Substitutions in a nanobody against a Hahella monooxygenase

The target was an antibiotic biosynthesis monooxygenase from Hahella. Its site combined helices and loops, with a hydrophobic patch bordered by polar and acidic side chains. Nothing here was measured: all structures and effects on binding were computed.

Target sequence: MIRIIIERYVDNSLEEHYETAAKRILQGAVQAPGFISGESLRDMQDSTHRVLLSTWATVQHWQQWHSSPQRHALMAELAPMLEREEKVTLLDHYD

Starting nanobody: DVQLQASGGGSVQAGGSLRLSCVASQNVAELMGTGWYRQVPGSQRERVALIFNGEPEYAGSVEGRFTISRDNAKNSIYLQMNNLKPEDSAVYYCRALYKRSYWGQGTQVTVSS

The predicted pose of the binder on its target:
């Protein structure tokens, strides 16, 4: 299992439209092979800062979803509402 | 990149009307959104009106008085402002949502009582 952190900075004047678009991306991710779980979080000190935490079975499953035509099309609807490019961090467990 | 040029600002008495225009360098039919924002000195820029995926939305303070529209043939976005009030005085900016967000230069609107 791996964990994915996605950080986004959302224009406050477009928040409701962002949330609609972000929900559609999450709905797609939930149906993707290897998806395990996800959480959508807000930074309590910066209302523009949004954090998505997800868990995937393997890096390959995440990469297949992340590079999919479906995700690209959904991200094209979301990207104009971001103040900067989303930041994606891939995390593994260590012993 | 999308270039935006706003015009149509000026001075008017309360109760008057103005029409703002914004010419885009890109086909406005291909934009995900187009809108008008305003800013008074010392405040954050606030949304006045937005066409998002073809559907107009308005701030509560201007609803019923302002109308946003676009003309695809002229690559233009308009804000018809009726029954203007002194609190509508601000610099008005047009915005385009395409691959990212783009802003026009401001045009001053001054409403005297």
């Amino acid at each position: 299992m791996i964990r994915i952190i996605i950080e986004r900075y959302v224009d406050n004047s477009l928040e409701e439209h962002y949330e609609t678009a972000a929900k559609r991306i999450l709905q797609g991710a939930v149906q993707a092979p290897g998806f395990i779980s996800g959480e959508s979080l807000r930074d309590m000190q910066d209302s523009t800062h949004r954090v998505l935490l997800s868990t995937w079975a393997t890096v390959q499953h995440w990469q297949q979803w992340h590079s999919s035509p479906q995700r690209h099309a959904l991200m094209a609807e979301l990207a104009p509402m971001l103040e900067r490019e989303e930041k994606v961090t891939l995390l593994d467990h260590y012993d | 990149d999308v270039q935006l040029q706003a015009s149509g600002g000026g001075s008017v008495q309360a109760g008057g009307s103005l029409r703002l225009s914004c010419v885009a360098s890109q086909n406005v039919a291909e934009l995900m959104g187009t809108g008008w924002y305003r800013q008074v000195p010392g405040s954050q820029r606030e949304r006045v009106a937005l066409i998002f995926n073809g559907e107009p939305e308005y701030a509560g303070s201007v609803e019923g008085r302002f109308t946003i529209s676009r003309d695809n043939a002229k690559n233009s976005i308009y804000l018809q402002m009726n029954n203007l009030k002194p609190e509508d005085s601000a610099v008005y900016y047009c915005r385009a949502l395409y691959k990212r967000s783009y802003w026009g230069q401001g045009t001053q609107v001054t409403v005297s009582s």

Numbering runs sequentially along each chain, without an antibody scheme. The target's patch comprised Leu14, Pro80 and Met81, with Asp11, Ser13, His17 and Glu77 around it. Each candidate was built on and compared with the parent sequence, meaning the best design up to that point.

Glu57Asp shortened a CDR2 residue that hydrogen-bonded to the target's His17. The variant's predicted affinity decreased. Asp57 made no stable contact, probably because its carboxylate could no longer reach the histidine.

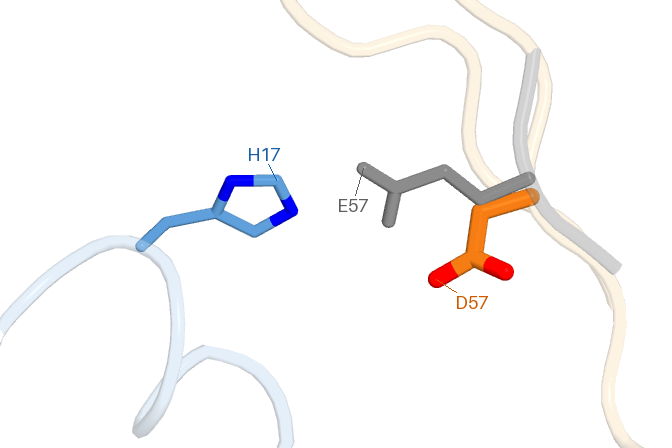
Glu57Asp beside target His17, with the old side chain gray, the new one orange and target residues blue. Throughout, dashed lines are the polar contacts of just the one model drawn; a bond that most other predictions lack is treated as absent in the text.

Leu50Asp replaced a CDR2 leucine that grazed the target's Leu14 and His17. With the binder carrying it, affinity was expected to fall sharply. No reliable binding pose emerged, perhaps because a charge is costly to bury near a hydrophobic patch.

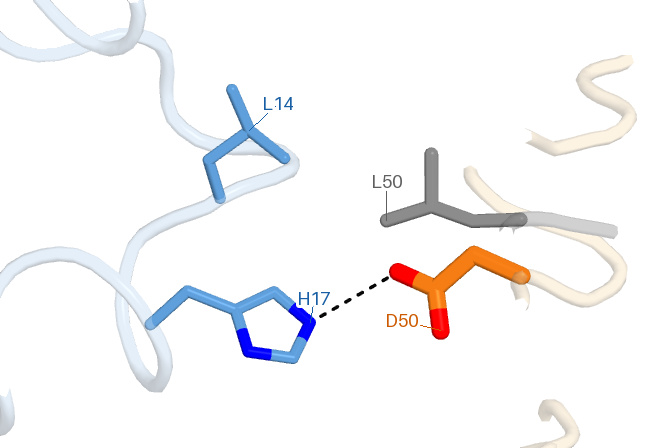
Leu50Asp with target Leu14 and His17.

Leu97Phe enlarged a CDR3 residue resting against the target's Leu14. Affinity was estimated to be far lower than the parent's. The ring reached both Leu14 and Pro80 on the target, so the contacts alone did not explain the loss, though its shape may have fitted poorly.

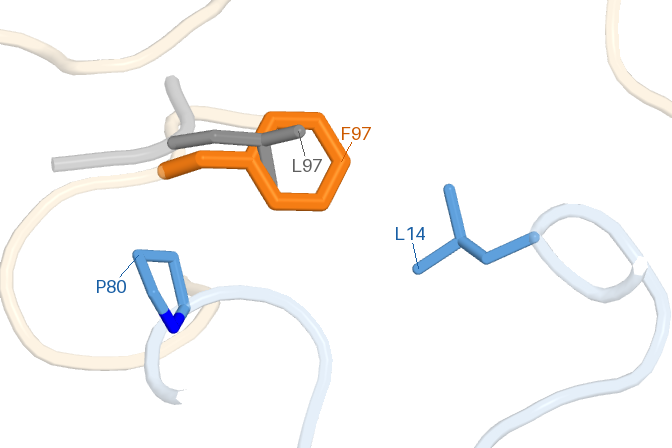
Leu97Phe with target Leu14 and Pro80.

Met32Leu changed a CDR1 residue lying against the target's Glu77 and Pro80. Placed in the parent sequence, it shifted predicted binding favorably and was kept. Leu32 retained both contacts, while the binder's Leu97 reached target Pro80 and its Ser101 formed backbone-to-backbone hydrogen bonds with target Pro80 and Leu82. The shorter, less flexible leucine may have let CDR3 settle closer.

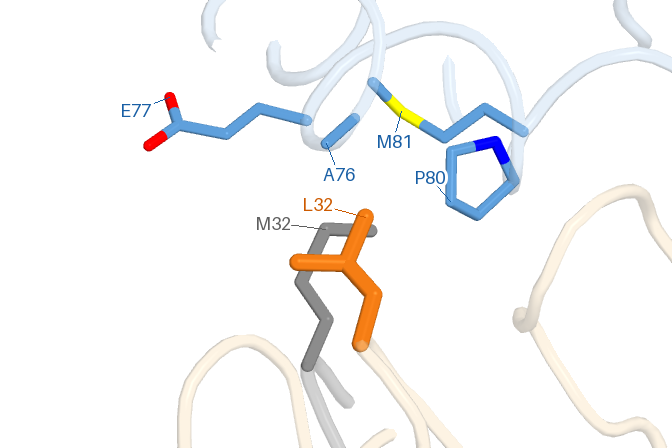
Met32Leu with target Ala76, Glu77, Pro80 and Met81.

Ser101Arg replaced the CDR3 serine making those backbone bonds. With it, the modelled association seemed to deteriorate greatly. Arg101 formed a salt bridge with the target's Asp11 and lay against Glu83, but the backbone bonds disappeared, as did the binder's Arg95 contact with target Leu14. The new charge pair apparently could not make up for them.

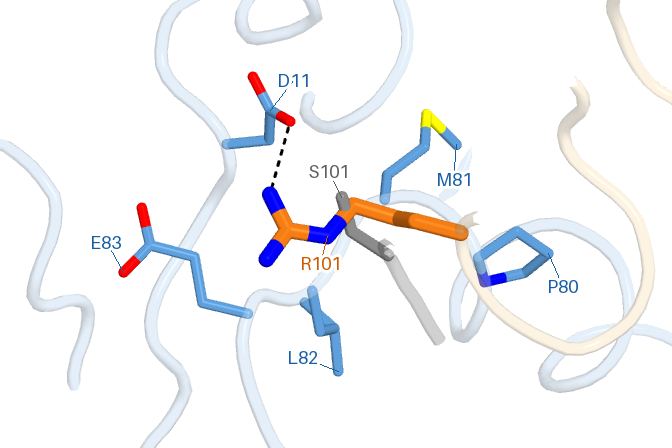
Ser101Arg with target Asp11 and Pro80 through Glu83.

Arg95Lys/Tyr98Ser altered two CDR3 residues. Arg95 had a salt bridge to the target's Asp11, a hydrogen bond to Ser13 and packing against Leu14, whereas Tyr98 only brushed target Pro80. Following these substitutions, the target was predicted to be bound worse than by the parent. Lys95 paired with target Glu83 instead, and the binder's Ser101 and Trp103 gained hydrogen bonds to the target's Pro80 backbone and Glu83, respectively. Lysine probably could not reproduce the network of arginine's broad guanidinium group, although Tyr98Ser may also have contributed.

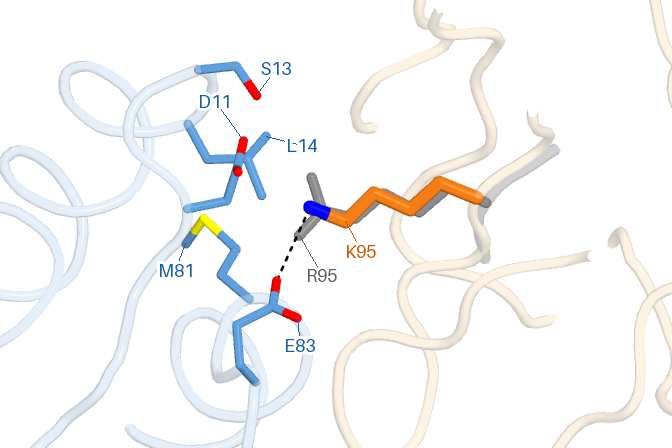
Arg95Lys with target Asp11, Ser13, Leu14 and Glu83.

Tyr98Asn changed only the tyrosine that brushed target Pro80. The variant's computed affinity decreased. Asn98 skimmed the target's Ala76 and Pro80, and binder Glu57 gained packing against target His17, but the binder lost its Ser101 backbone bonds and its Arg95 contact with target Leu14. The tyrosine may have supported the shape of CDR3.

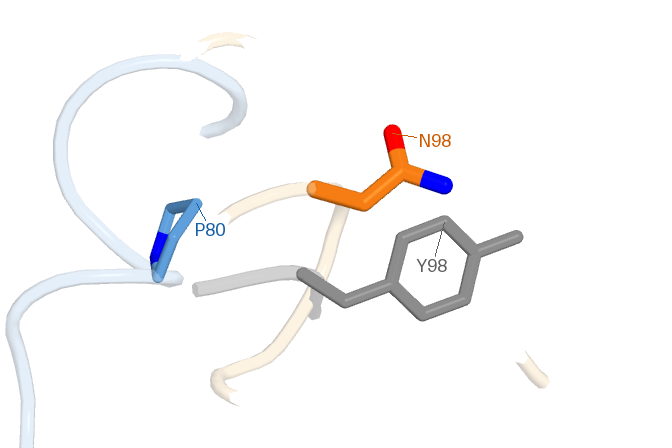
Tyr98Asn with target Pro80.

Phe52Gly removed a CDR2 ring seated against the target's His17 and Met81. For a binder carrying it, affinity was predicted to fall steeply. No dependable pose remained. Glycine offers no side chain for packing and may also have loosened the loop.

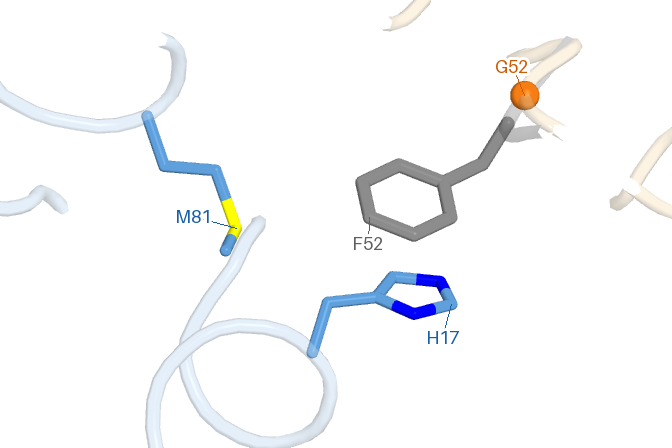
Phe52Gly, overlaid on the parent's pose, with target His17 and Met81.

Leu97Tyr replaced a leucine that by now contacted the target's Leu14, Pro80 and Met81. Estimated affinity was far below the parent's. The binder could not be placed with confidence. As with phenylalanine, a large flat ring probably did not suit the space.

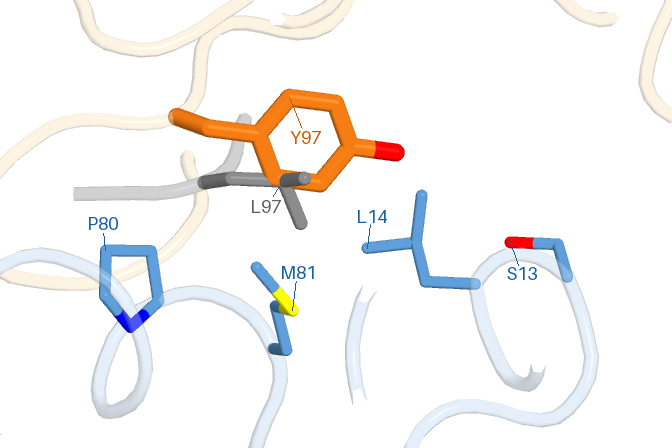
Leu97Tyr with target Ser13, Leu14, Pro80 and Met81.

Phe52Leu/Leu97Tyr combined that substitution with a smaller replacement for the ring against target His17 and Met81. Introduced into the parent, the pair shifted computed binding very unfavorably. The pose was again uncertain. Since Leu97Tyr alone had a similar effect, this said little about leucine at binder position 52.

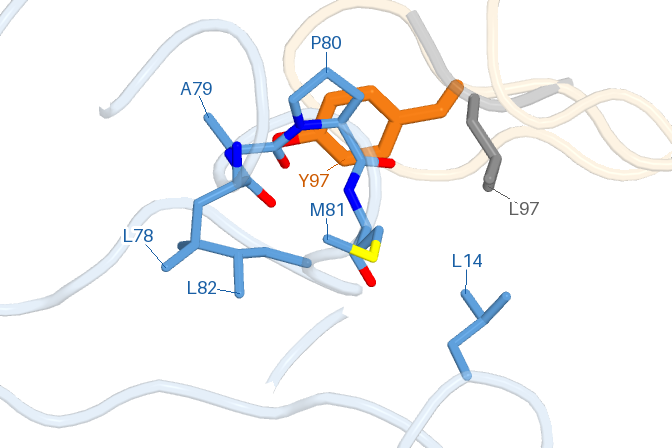
Leu97Tyr, overlaid on the parent's pose, with target Leu14 and Leu78 through Leu82.

Leu97Arg put a charged side chain where leucine met the target's Leu14, Pro80 and Met81. With it, predicted association seemed to weaken severely. No convincing complex formed, plausibly because the patch could not compensate for stripping water from the charge.

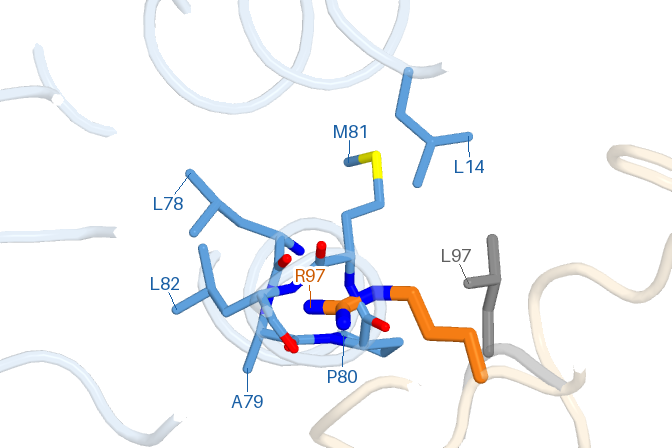
Leu97Arg, overlaid on the parent's pose, with target Leu14 and Leu78 through Leu82.

Phe52Thr/Arg100Trp replaced the ring against target His17 and Met81, along with a CDR3 arginine lightly touching target Ala79, Pro80, Leu82 and Glu83. Afterward, the target was expected to be bound far worse. Thr52 only grazed His17, while Trp100 lay against the target's Arg84 and Glu85. The binder's Leu50 gained packing against target His17, but its Ser101 backbone bonds and Arg47 packing against target Ser13 were lost. Losing the ring was a plausible cause, though neither substitution was isolated.

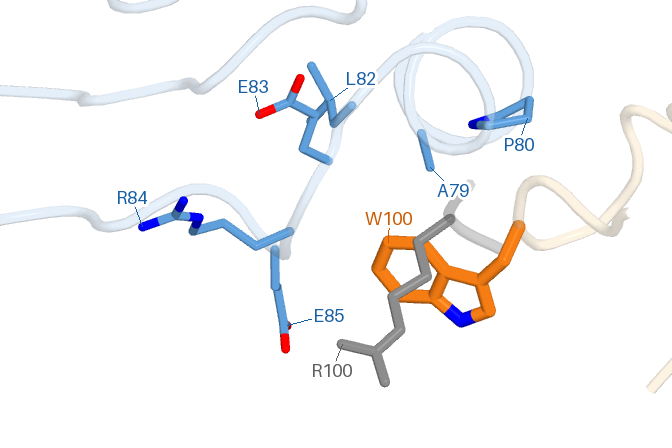
Arg100Trp with target Ala79, Pro80 and Leu82 through Glu85.

Leu97Val/Arg100Glu shortened the leucine on the hydrophobic patch and reversed the charge beside target Glu83. The variant's predicted affinity decreased greatly. Its pose was unresolved. Valine may have fallen short of the patch, glutamate may have been repelled by the acidic loop, or both.

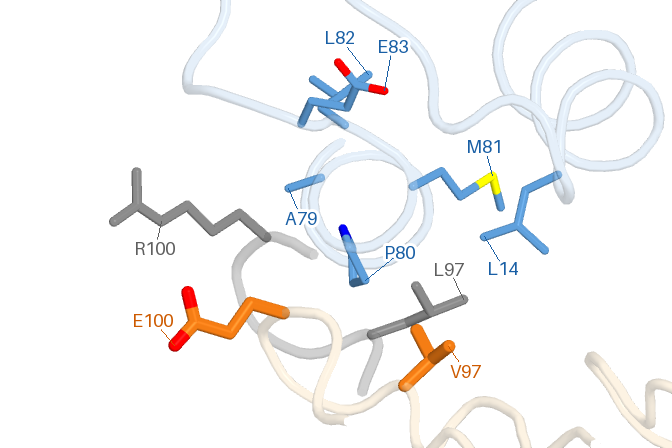
Leu97Val/Arg100Glu with target Leu14 and Ala79 through Glu83.

Leu97Pro exchanged the same patch-contacting leucine for a cyclic residue. With the binder carrying it, affinity was expected to drop steeply. No trustworthy pose was found. Proline lacks leucine's reach and restricts the backbone, which could have distorted CDR3.

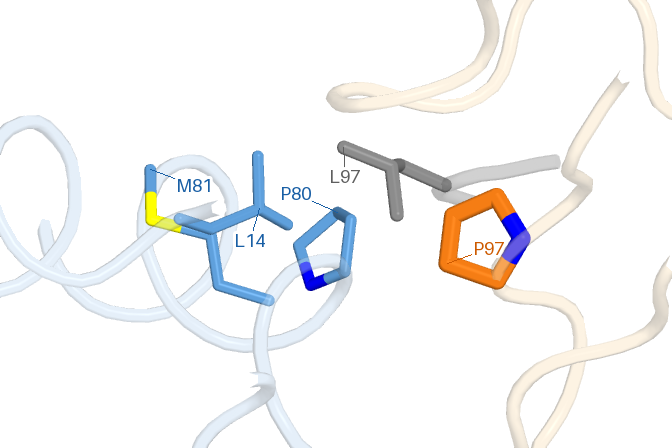
Leu97Pro with target Leu14, Pro80 and Met81.

Asn53Lys/Arg100Ile changed a CDR2 asparagine with no stable contact and the arginine skimming target Ala79, Pro80, Leu82 and Glu83. Affinity was estimated to be higher than the parent's, and both substitutions were carried forward. Lys53 formed a salt bridge with the target's Glu77, despite lying near its positively charged Arg24. Ile100 packed against target Arg84, and binder Glu57 against target His17. The charge pair, the added packing or both could have been responsible.

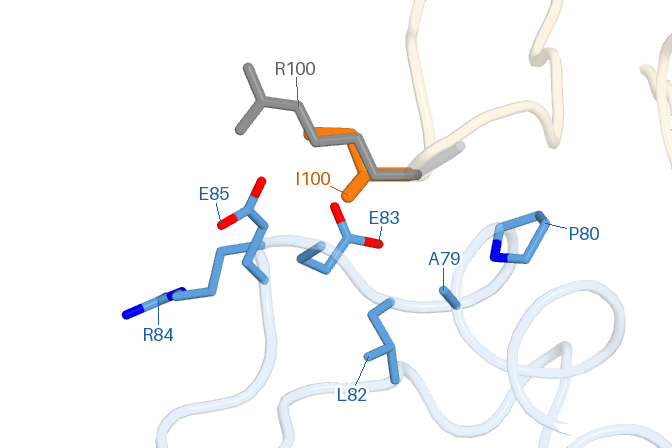
Arg100Ile with target Ala79, Pro80 and Leu82 through Glu85.

Leu32Ile/Ser101Leu altered the leucine against target Glu77 and Pro80 and the serine bonded to the target's backbone. Placed in the parent, the pair moved predicted binding far in the unfavorable direction. Ile32 kept its partners. Leu101 contacted the target's Asp11 and Pro80 through Glu83, but retained only the backbone bond to Leu82. The binder's Arg95 lost target Ser13 and Leu14, and its Glu57 lost packing against target His17. Bulk at position 101 may have crowded Arg95, though the isoleucine could share the blame.

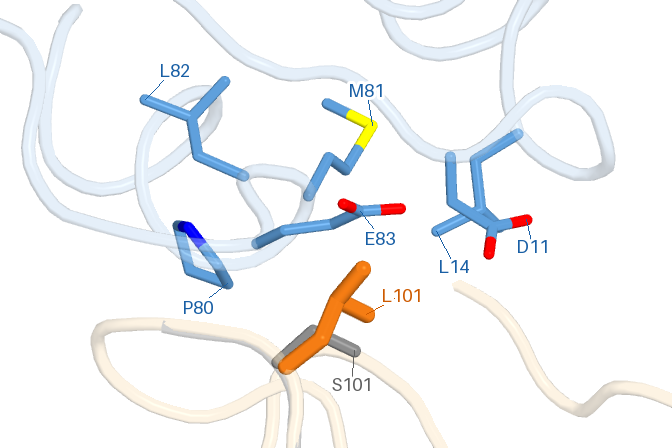
Ser101Leu with target Asp11, Leu14 and Pro80 through Glu83.

Lys99Arg swapped a CDR3 residue at the fringe of target Ala79 and Pro80. Modelled association seemed to hold, and the parent sequence was retained. Arginine made the same marginal contacts, although binder Glu57 lost packing against target His17. Exchanging like charges at the rim apparently mattered little.

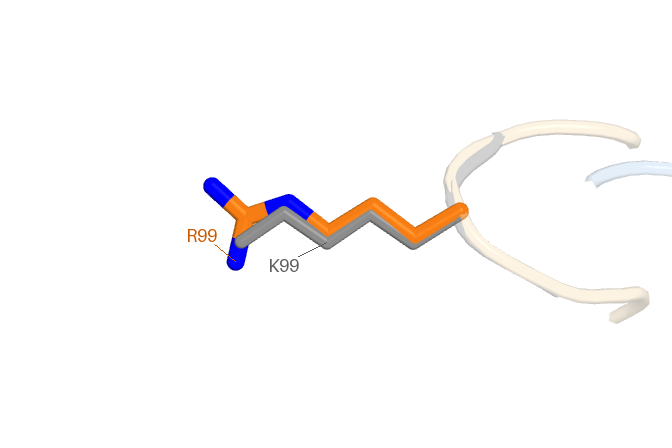
Lys99Arg, with no target residue near enough to draw.

Leu31Phe changed a CDR1 residue with no stable target contact. Following it, the target was predicted to be bound better, and the candidate became the parent sequence. Phe31 made no stable contact either, so the interface did not explain the gain. An effect on CDR1 shape was one possibility.

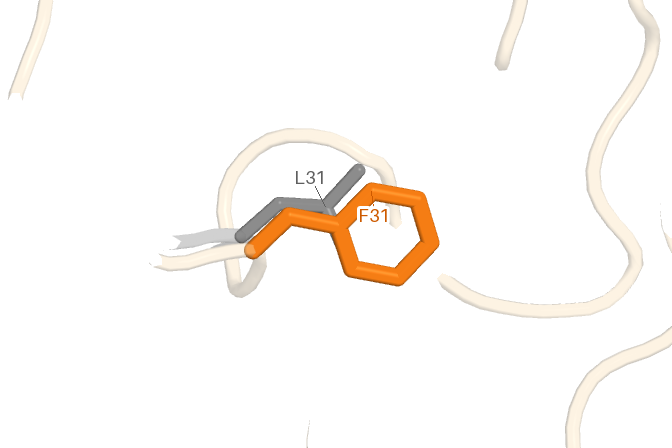
Leu31Phe, with no target residue near enough to draw.

Leu32Ile/Ser101Asn again changed the residues packed against target Glu77 and Pro80 and bonded to the target's backbone. The variant's computed affinity decreased sharply. Ile32 kept its contacts, but Asn101 merely brushed target Pro80 and Leu82. The binder also lost its Arg95 salt bridge to target Glu83, its Leu97 contact with target Met81 and its Ile100 contact with target Arg84. CDR3 had probably been unseated, although the two substitutions were not separated.

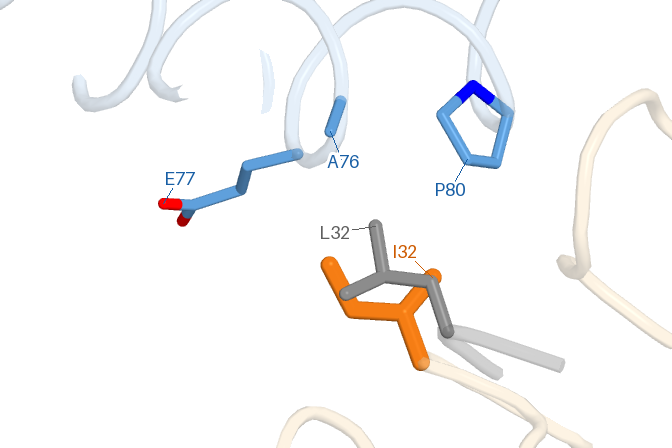
Leu32Ile with target Ala76, Glu77 and Pro80.

The best design overall carried Leu31Phe/Met32Leu/Asn53Lys/Arg100Ile. It was predicted to bind far better than the starting nanobody, with a confidently modelled interface.

Final sequence: DVQLQASGGGSVQAGGSLRLSCVASQNVAEFLGTGWYRQVPGSQRERVALIFKGEPEYAGSVEGRFTISRDNAKNSIYLQMNNLKPEDSAVYYCRALYKISYWGQGTQVTVSS

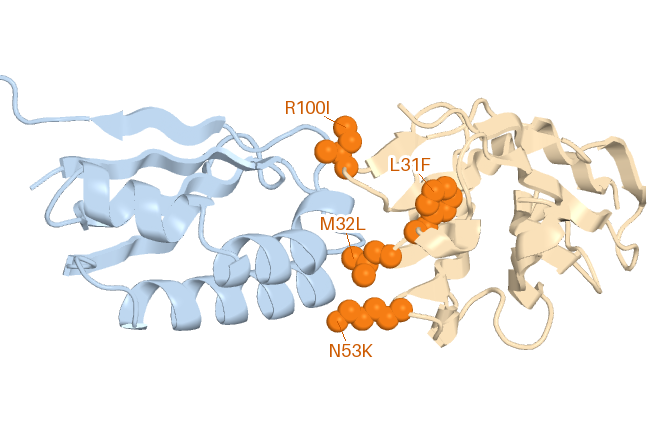
The final complex, with the target pale blue, the binder pale orange and side chains that differ from the start as orange spheres.

The predictions favored a binder that covered the target's hydrophobic patch with Leu32, Phe52 and Leu97. Position 97 looked especially strict, since every candidate with an aromatic, charged or smaller residue there fared far worse. Around this core, the binder's Arg95 engaged target Asp11, Ser13 and Glu83, and its Glu57 had the length to reach target His17. From the framework, Tyr37 and Arg47 hydrogen-bonded to target Ser13, and Trp103 to target Glu83. A small serine at binder position 101 suited backbone pairing with target Pro80 and Leu82.

At the binder's rim, the predictions favored Lys53 and Ile100 together, as well as Phe31, and accepted either lysine or arginine at 99. They argued against aspartate at 50 or 57, removing the ring at 52 or 98, and larger side chains at 101, even ones that added contacts of their own.